Client: The target is the phospholipase C/D domain-containing protein from Pseudomonas leptonychotis.

Target sequence: MRSNSNGKLSSNEETYNELMLWIENTYKVAIGDIPINTTRKETYFDKYFGNVGCGINSKESGTKECQVVDVFDMKRKYRSLPDGETAIQYIAAGSIAHIIQDSFSASHVKRVGGIGDIVEFYQYLGEDEHCRSDAALSKNKKSIDAAKVATAKFLSLIKHKKEWARAKPELESIFKMDSNAKVASSP

Starting minibinder sequence: GSYFYYYYALVLFYIVNGEPDDKQIEIAKEFIKDELYDDNEDVDLSKEEVKEIIKDFAEEYEEYLDD

Folding the sequences together gives this model.
Amino acid sequence: MRSNSNGKLSSNEETYNELMLWIENTYKVAIGDIPINTTRKETYFDKYFGNVGCGINSKESGTKECQVVDVFDMKRKYRSLPDGETAIQYIAAGSIAHIIQDSFSASHVKRVGGIGDIVEFYQYLGEDEHCRSDAALSKNKKSIDAAKVATAKFLSLIKHKKEWARAKPELESIFKMDSNAKVASSP
Amino acid sequence: GSYFYYYYALVLFYIVNGEPDDKQIEIAKEFIKDELYDDNEDVDLSKEEVKEIIKDFAEEYEEYLDD
């Protein structure tokens, strides 16, 4: 068999593509380009959630459709507060920041020299309980500093409400895959 | 260390708004409970405590936020 399988997506490349689609749609929620009351079936989020997390399986809520807000406020805690839309938008931004942090954790991702381009994804990014535990135990200052730098650049994009077209290349740079990663692996 | 997403939402409050207004204090209290107190409803934070927590979180990022 030849050494490269041209045109075929690897597991790493599939993970990157899914990650960037999630980030794009969540970023648009964070800056208000996707309103939180948008029907979820008409958005990218339907792919991941369908009718989960919004009470649609309850007969008492049979006329209510799942909305984007049901992704980011599953406890139904923030949407009813004064300025609750801003709270939900910032929760969406925070989920991206968490993904950035996870991408610098050696238990989640292998990077060239620990802080460079991504060689391999080991597990899902942004999984709350496990990711927090792993990052809290890290003693690697270089990875902590790199994660803070990347996160700060992202938070600046949100602060300035940079449209996705402007934010995309910066986020792609944070998650840039090493050229060998695109050829090599499956999970 | 790595934090859950409520920490970063709090940092955003500060870098966008500076000191939070009364509506933002109510949201920030809930973020703090979710981030630091495991959603413990018995926690009662003063307005001054909330402001100090937000400032402490944002100061950790100040040296990274400049271009």
């Amino acid at each position: 068999m030849r050494s490269n399988s041209n045109g075929k997506l690897s597991s790493n490349e599939e993970t990157y593509n899914e990650l960037m689609l999630w980030i794009e749609n969540t970023y648009k929620v964070a800056i208000g380009d996707i309103p939180i009351n948008t029907t979820r079936k008409e958005t990218y989020f339907d792919k991941y959630f369908g009718n989960v997390g919004c009470g649609i399986n309850s007969k008492e809520s049979g006329t209510k459709e799942c909305q984007v807000v049901d992704v980011f406020d599953m406890k139904r805690k923030y949407r009813s507060l004064p300025d609750g839309e801003t709270a939900i938008q910032y929760i969406a931004a925070g989920s991206i920041a968490h993904i950035i942090q996870d991408s610098f954790s050696a238990s989640h991702v292998k990077r060239v020299g620990g802080i460079g381009d991504i060689v391999e994804f080991y597990q899902y990014l942004g999984e709350d309980e496990h990711c927090r535990s792993d990052a809290a135990l890290s003693k690697n200052k270089k990875s902590i500093d790199a994660a803070k730098v990347a996160t700060a650049k992202f938070l600046s994009l949100i602060k300035h409400k940079k449209e996705w077209a402007r934010a995309k290349p910066e986020l792609e740079s944070i998650f840039k895959m090493d050229s060998n990663a695109k050829v090599a692996s499956s999970p | 260390g790595s934090y859950f997403y409520y920490y970063y939402a709090l940092v955003l409050f500060y870098i966008v708004n500076g000191e939070p207004d009364d509506k933002q204090i109510e949201i920030a209290k809930e973020f703090i409970k979710d981030e630091l107190y495991d959603d413990n409803e018995d926690v009662d934070l003063s307005k001054e405590e909330v402001k100090e927590i937000i400032k402490d979180f944002a100061e950790e990022y100040e040296e990274y936020l400049d271009d």

Consultant: All structures and outcomes here are computed predictions, judged at the binding interface, rather than measurements.

Client: The first trial edits the binder with Tyr3→Ser + Glu30→Gln + Asp34→Trp. Tyr3 grazes target His98, while Glu30 and Asp34, in the second helix, both salt-bridge to target Lys77 and hydrogen-bond with Tyr78. Should this combination be avoided?

Consultant: Yes, predicted binding drops, so the starting design remains the reference, our best so far. Ser3 brushes target Glu129, Gln30 rests against Tyr78 and Leu81, and Trp34 lies on Lys75. Removing the negative charges beside the target's Lys77 is a plausible cause.

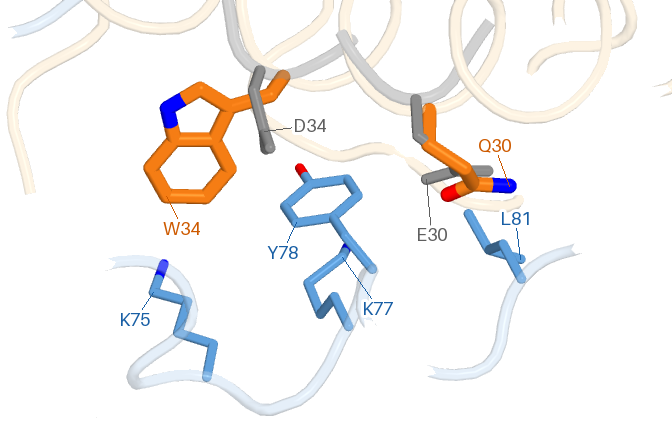
Glu30→Gln and Asp34→Trp near target Lys75, Lys77, Tyr78 and Leu81, with old side chains gray, new ones orange and target residues blue. Each close-up shows one of several predicted models, with close polar atoms joined by dashes; only those that persist from model to model count as bonds in the text.

Client: Next is Val16→Pro + Gln24→Asp + Phe31→Ile. Val16 touches target Lys159, Gln24 has no steady partner, and Phe31 sits against Tyr78, Ala87 and Ile91. Does this leave binding unchanged?

Consultant: No, predicted binding falls sharply. The binder shifts, Ile31 loses target Ala87, and Pro16 and Asp24 only skim Tyr90. Proline may distort the first helix, whose Tyr6 leaves target Tyr78 and Ile91.

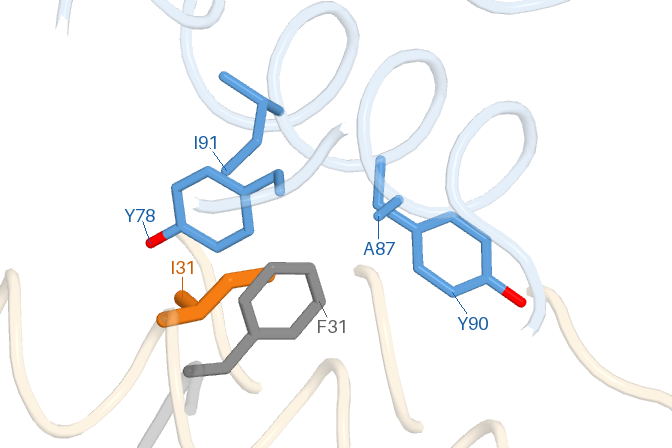
Phe31→Ile beside target Tyr78, Ala87, Tyr90 and Ile91.

Client: Take Phe4→His + Phe31→Ile + Tyr64→Ala. Phe4 has no lasting contact, Phe31 covers that same hydrophobic patch, and Tyr64, in the third helix, packs against target Lys148 and Val149 and hydrogen-bonds to Asp145. What happens to binding?

Consultant: It probably deteriorates. The pose moves, and His4 reaches target His98 and Glu129 through Cys131. But Ile31 retains only Tyr78 and Ala64 just brushes Ala152, so the packing lost with those rings may outweigh the gain.

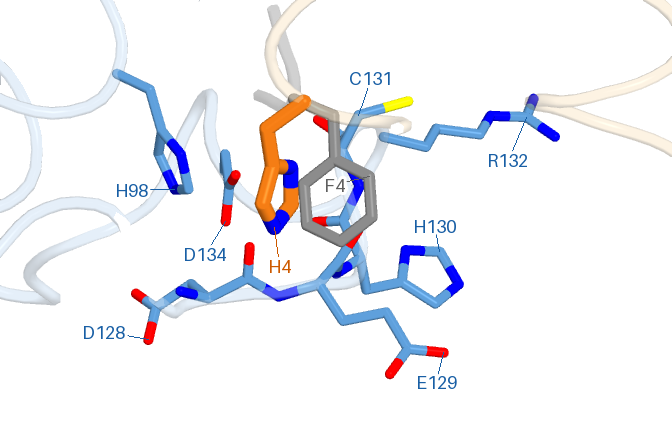
Phe4→His near target His98, Glu129, His130 and Cys131.

Client: Now Ile15→Trp + Phe31→Val, where Ile15 rests on target Leu155 and Phe31 spans Tyr78, Ala87 and Ile91. Is binding impaired?

Consultant: Yes, severely, in the prediction. Trp15 spreads over target Ala152, Leu155 and Lys159, but Val31 reaches only Tyr78, and binder Glu30 loses its packing against Lys77. Valine may be too short for this patch, though the bulky tryptophan could also contribute.

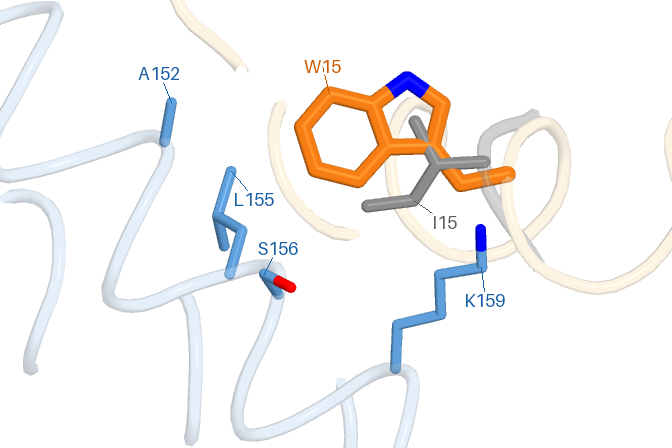
Ile15→Trp beside target Ala152, Leu155, Ser156 and Lys159.

Client: What verdict would you give Tyr3→Asn + Val16→Glu? Tyr3 hardly meets target His98, and Val16 leans on Lys159.

Consultant: Unfavourable; predicted binding goes down. Asn3 finds no steady partner, and Glu16 hydrogen-bonds to target Tyr90 instead of pairing with Lys159. That bond may not repay the cost of bringing a charge into greasy surroundings.

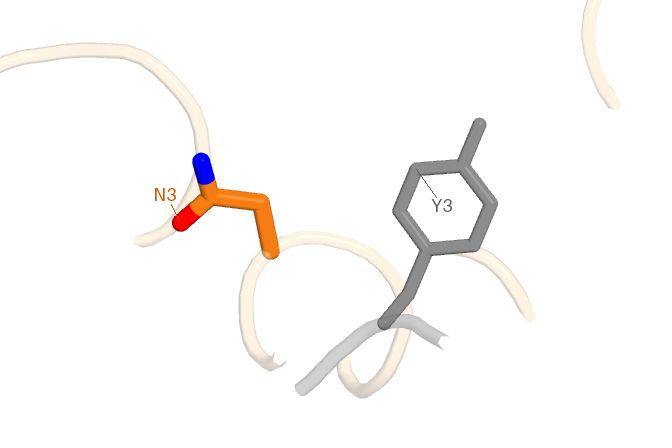
Tyr3→Asn, with no target residue close enough to be drawn.

Client: Consider Leu12→Ala + Lys23→Asp + Glu30→Thr. Leu12 nestles among target Tyr90, Leu155 and Ile158, Lys23 touches Pro82, and Glu30 pairs with Lys77. Should these edits be avoided?

Consultant: As a set, yes; modelled binding weakens. Asp23 still meets target Pro82, but Ala12 only grazes Leu155, and Thr30 touches Lys77 without a salt bridge. Lost packing and lost charge pairing could both matter.

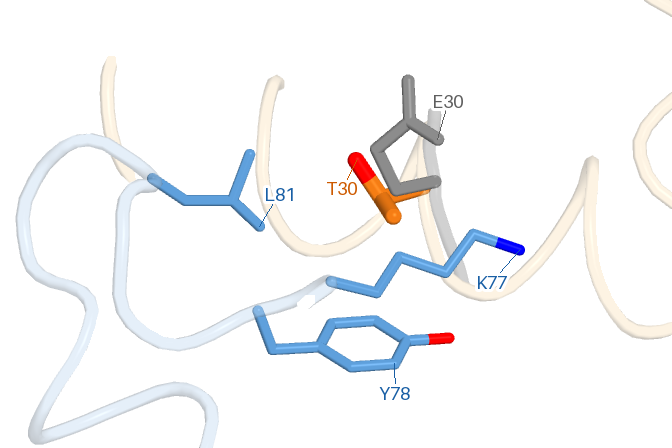
Glu30→Thr beside target Lys77, Tyr78 and Leu81.

Client: Then Ile27→Tyr + Asp39→Ala. Ile27 contacts target Leu81, Asp83 and Ala87, while Asp39, in a loop, salt-bridges to Lys75 and Lys77. Does binding stay the same?

Consultant: No, it is predicted to decline. Tyr27 keeps those neighbours and hydrogen-bonds to the backbone of target Asp83 and Gly84, but Ala39 has no steady contact. Binder residues 30 and 31 also lose their backbone bonds with target Tyr78, so the larger ring may nudge the second helix.

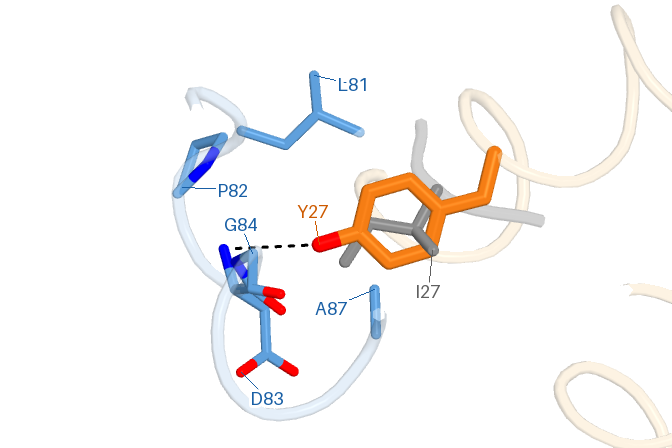
Ile27→Tyr near target Leu81, Asp83, Gly84 and Ala87.

Client: What happens with Tyr5→Ala alone? Tyr5, in the first helix, lies against target Ser95.

Consultant: Binding probably improves, and this becomes the reference. Ala5 touches both Gly94 and Ser95 on the target. Those small residues leave a shallow stretch of helix, which a methyl group likely fits better than a large ring.

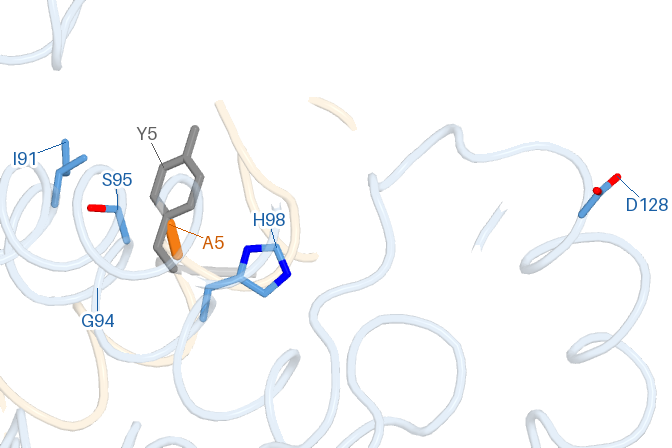
Tyr5→Ala beside target Ile91, Gly94, Ser95 and His98.

Client: On that reference, is binding impaired by Leu12→Ala alone? Leu12 bridges target Tyr90, Leu155 and Ile158.

Consultant: Yes, the prediction is weaker. Ala12 keeps only target Tyr90, the pose shifts, and binder Ala5 loses Gly94. With its present neighbours, the leucine appears to fill space that steadies the first helix.

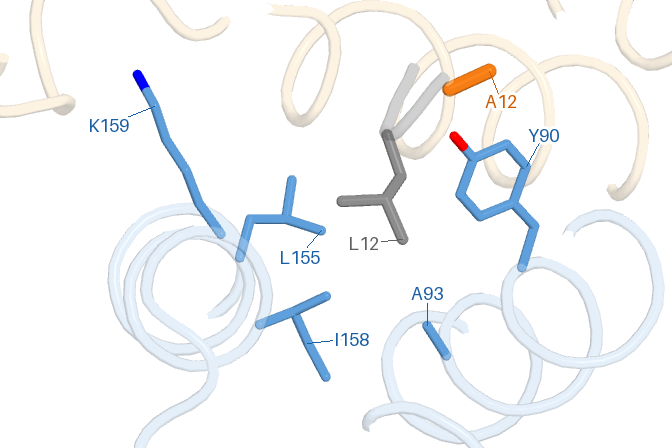
Leu12→Ala among target Tyr90, Leu155, Ile158 and Lys159.

Client: What is your verdict on Leu12→Ala + Phe13→Ile + Phe31→Leu? Leu12 makes that same bridge, Phe13 rests on target Tyr90, and Phe31 meets Tyr78, Ala87, Tyr90 and Ile91.

Consultant: Favourable; predicted binding rises, and all three edits enter the reference. Ala12 makes only glancing contact, Ile13 keeps target Tyr90, and Leu31 holds Tyr78 and Ile91. Binder Val16 gains target Ile158, and binder Ile27 gains Thr86. Since Ala12 alone is unfavourable, the edits at 13 and 31, singly or together, seem to change its setting, perhaps letting the helices settle differently.

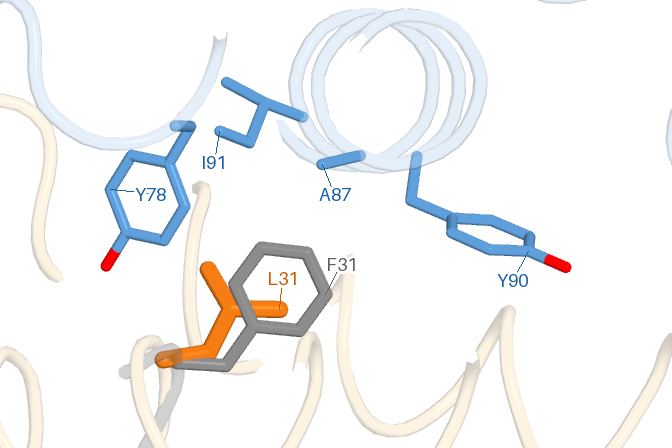
Phe31→Leu beside target Tyr78, Ala87, Tyr90 and Ile91.

Client: Next, Tyr6→Lys + Ile13→Gln + Leu31→Glu. Tyr6 and Leu31 both press on target Tyr78 and Ile91, and Ile13 on Tyr90. Should this set be avoided?

Consultant: Yes, predicted binding drops steeply. No reliable pose emerges, so the new contacts are unknown. Putting polar and charged groups over a hydrophobic patch probably removes the main reason for the surfaces to meet.

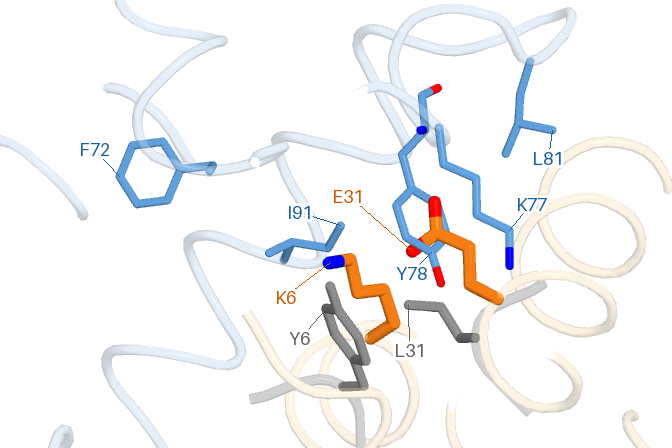
Leu31→Glu and Tyr6→Lys, laid onto the reference's pose, near target Lys77, Tyr78, Leu81 and Ile91.

Client: Does Ala9→Met + Ile27→Val + Tyr61→Asp leave binding unchanged? Ala9 faces target Tyr90, Ile27 touches Thr86, Ala87 and Tyr90, and Tyr61 lies along Lys148 and Thr151.

Consultant: No, the prediction is much worse, and the binder cannot be placed with confidence. Methionine might crowd target Tyr90, while valine and aspartate offer less packing surface, but without a trustworthy structure these are guesses.

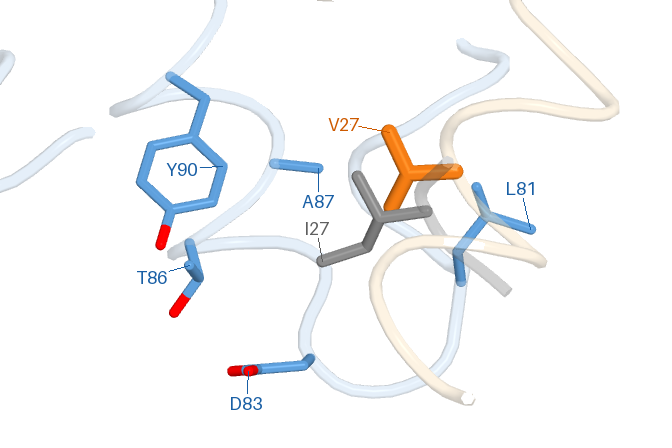
Ile27→Val near target Leu81, Thr86, Ala87 and Tyr90.

Client: What happens when the binder carries Phe4→Tyr + Ala9→Ile + Ile27→Ala? Phe4 now meets target His98, Cys131 and Arg132, Ala9 faces Tyr90, and Ile27 covers Thr86, Ala87 and Tyr90.

Consultant: Binding probably deteriorates a great deal. The binder shifts, all three new side chains merely graze the target, and binder Tyr6 loses Tyr78 and Ile91. As in the previous trial, position 9 grows while 27 shrinks, suggesting that one or both need their original size.

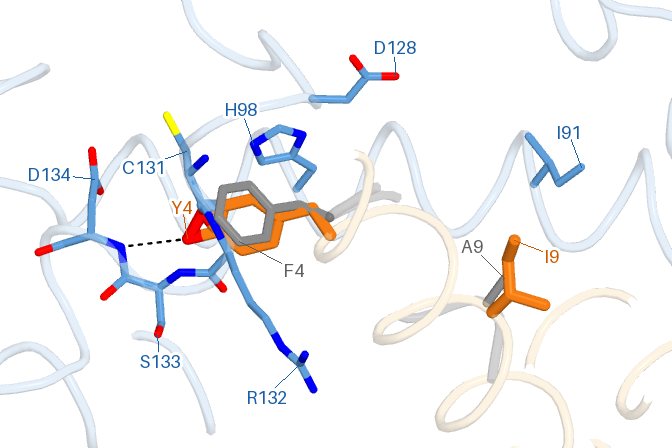
Phe4→Tyr and Ala9→Ile near target Ile91, His98, Cys131, Arg132 and Asp134.

Client: Is binding impaired by Ala12→Ser + Leu65→Ala? Ala12 skims target Tyr90 and Leu155, and Leu65, in the binder's tail, rests on Ala152.

Consultant: Yes, modelled binding is impaired. Ser12 stays just as loosely engaged, and Ala65 almost loses target Ala152. A hydroxyl in hydrophobic surroundings or thinner packing at the tail could explain it.

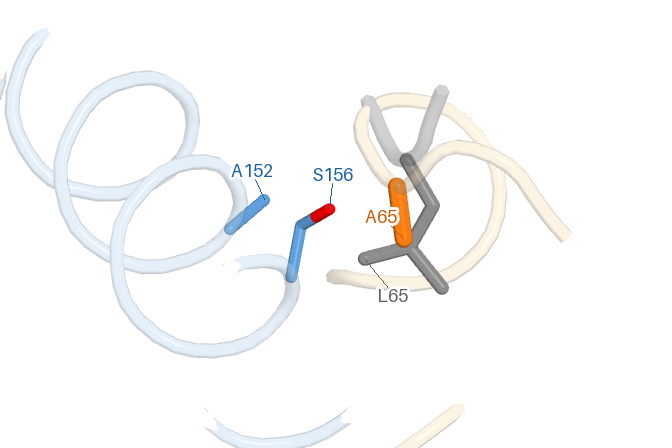
Leu65→Ala beside target Ala152 and Ser156.

Client: How would you judge Val11→Lys + Val16→Tyr + Glu30→Arg? Val11 brushes target Leu155, Val16 contacts Ile158 and Lys159, and Glu30 salt-bridges to Lys77.

Consultant: Strongly unfavourable; predicted binding plunges. Lys11 remains marginal, while Tyr16 and Arg30 hydrogen-bond to the backbones of target Ile158 and Lys77, respectively. Yet the salt bridge gives way to like charges side by side, and the added positive charge probably suits this lysine-rich surface poorly.

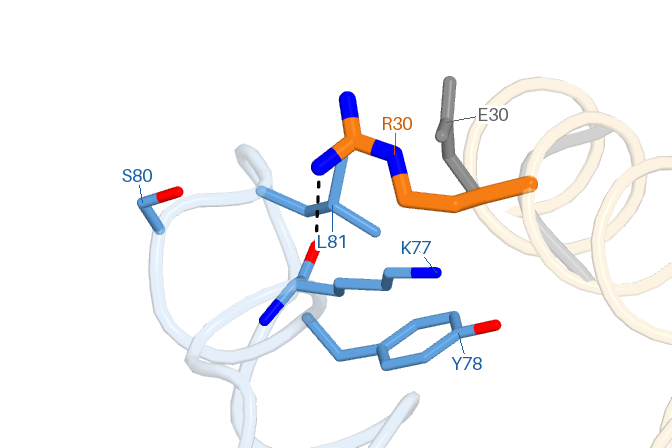
Glu30→Arg beside target Lys77, Tyr78, Ser80 and Leu81.

Client: Should Tyr64→His + Asp66→Ala be avoided? Tyr64 lies on target Lys148 and Val149, and Asp66 scarcely reaches Ser156.

Consultant: Not necessarily; the prediction is about neutral, so the reference stands. His64 keeps both neighbours, suggesting that a smaller ring can do the job, and Ala66 gives up only a faint contact.

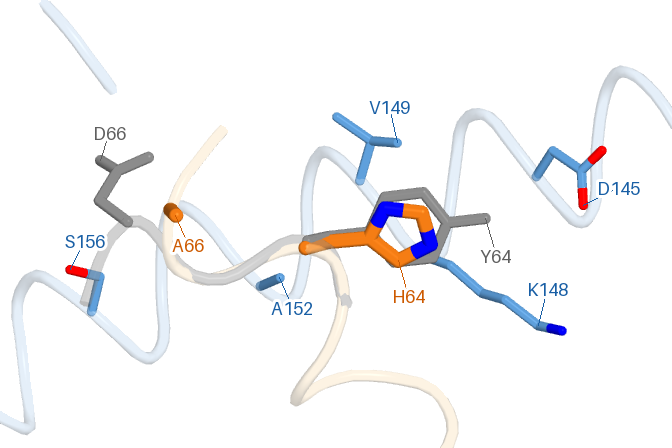
Tyr64→His and Asp66→Ala near target Lys148, Val149, Ala152 and Ser156.

Client: Does Asp39→Gly + Leu65→Val leave binding unchanged? In this reference Asp39 only brushes target Lys75, and Leu65 sits on Ala152.

Consultant: No, predicted binding goes up, and both edits are kept. Gly39 has no steady contact, but binder Glu41 now salt-bridges to target Lys77. Val65 touches Ala152 and Ser156, and binder Asp66 gains a backbone hydrogen bond with Ser156. A more flexible loop and a snugger tail may each help.

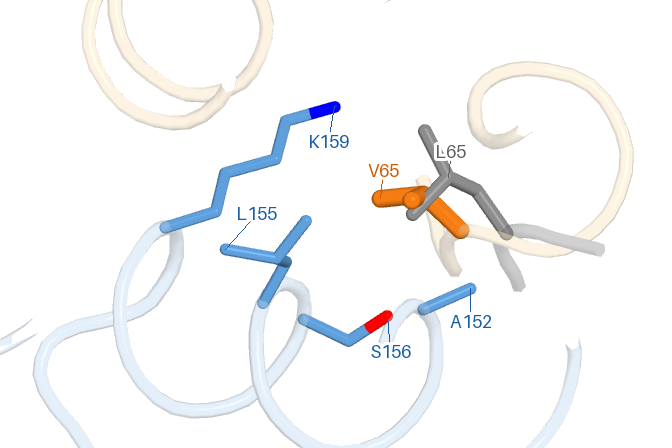
Leu65→Val beside target Ala152, Leu155, Ser156 and Lys159.

Client: Which design is best overall?

Consultant: That last one, carrying Tyr5→Ala + Leu12→Ala + Phe13→Ile + Phe31→Leu + Asp39→Gly + Leu65→Val. It is predicted to bind far better than the start, with a confidently modelled interface.

Final sequence: GSYFAYYYALVAIYIVNGEPDDKQIEIAKELIKDELYDGNEDVDLSKEEVKEIIKDFAEEYEEYVDD

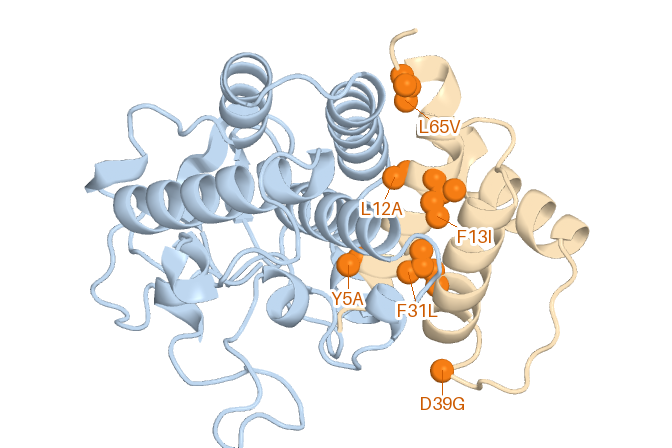
The whole final complex, with the target pale blue, the binder pale orange and side chains that differ from the start as orange spheres.

Client: So what does this target want from a binder?

Consultant: The predictions favour hydrophobic cover for target Tyr78, Ala87, Tyr90 and Ile91, supplied by binder Tyr6, Ile13, Ile27 and Leu31. They favour small residues at binder positions 5 and 9, facing target Ser95 and Tyr90, whereas alanine at 12 succeeds only alongside Ile13 and Leu31.

Acidic side chains at binder 30, 34 and 41 complement target Lys77, and binder Tyr8 hydrogen-bonds to Gln101. Along the target helix from Lys148 to Lys159, the best design uses aliphatic residues at 15, 16 and 65 and rings at 61 and 64.

The predictions discourage polar groups on the hydrophobic patch, removing or reversing the charge at 30, proline in the first helix, and enlarging 9 while shrinking 27. Most of this comes from combined edits, so it is firmer for the combinations than for any one position.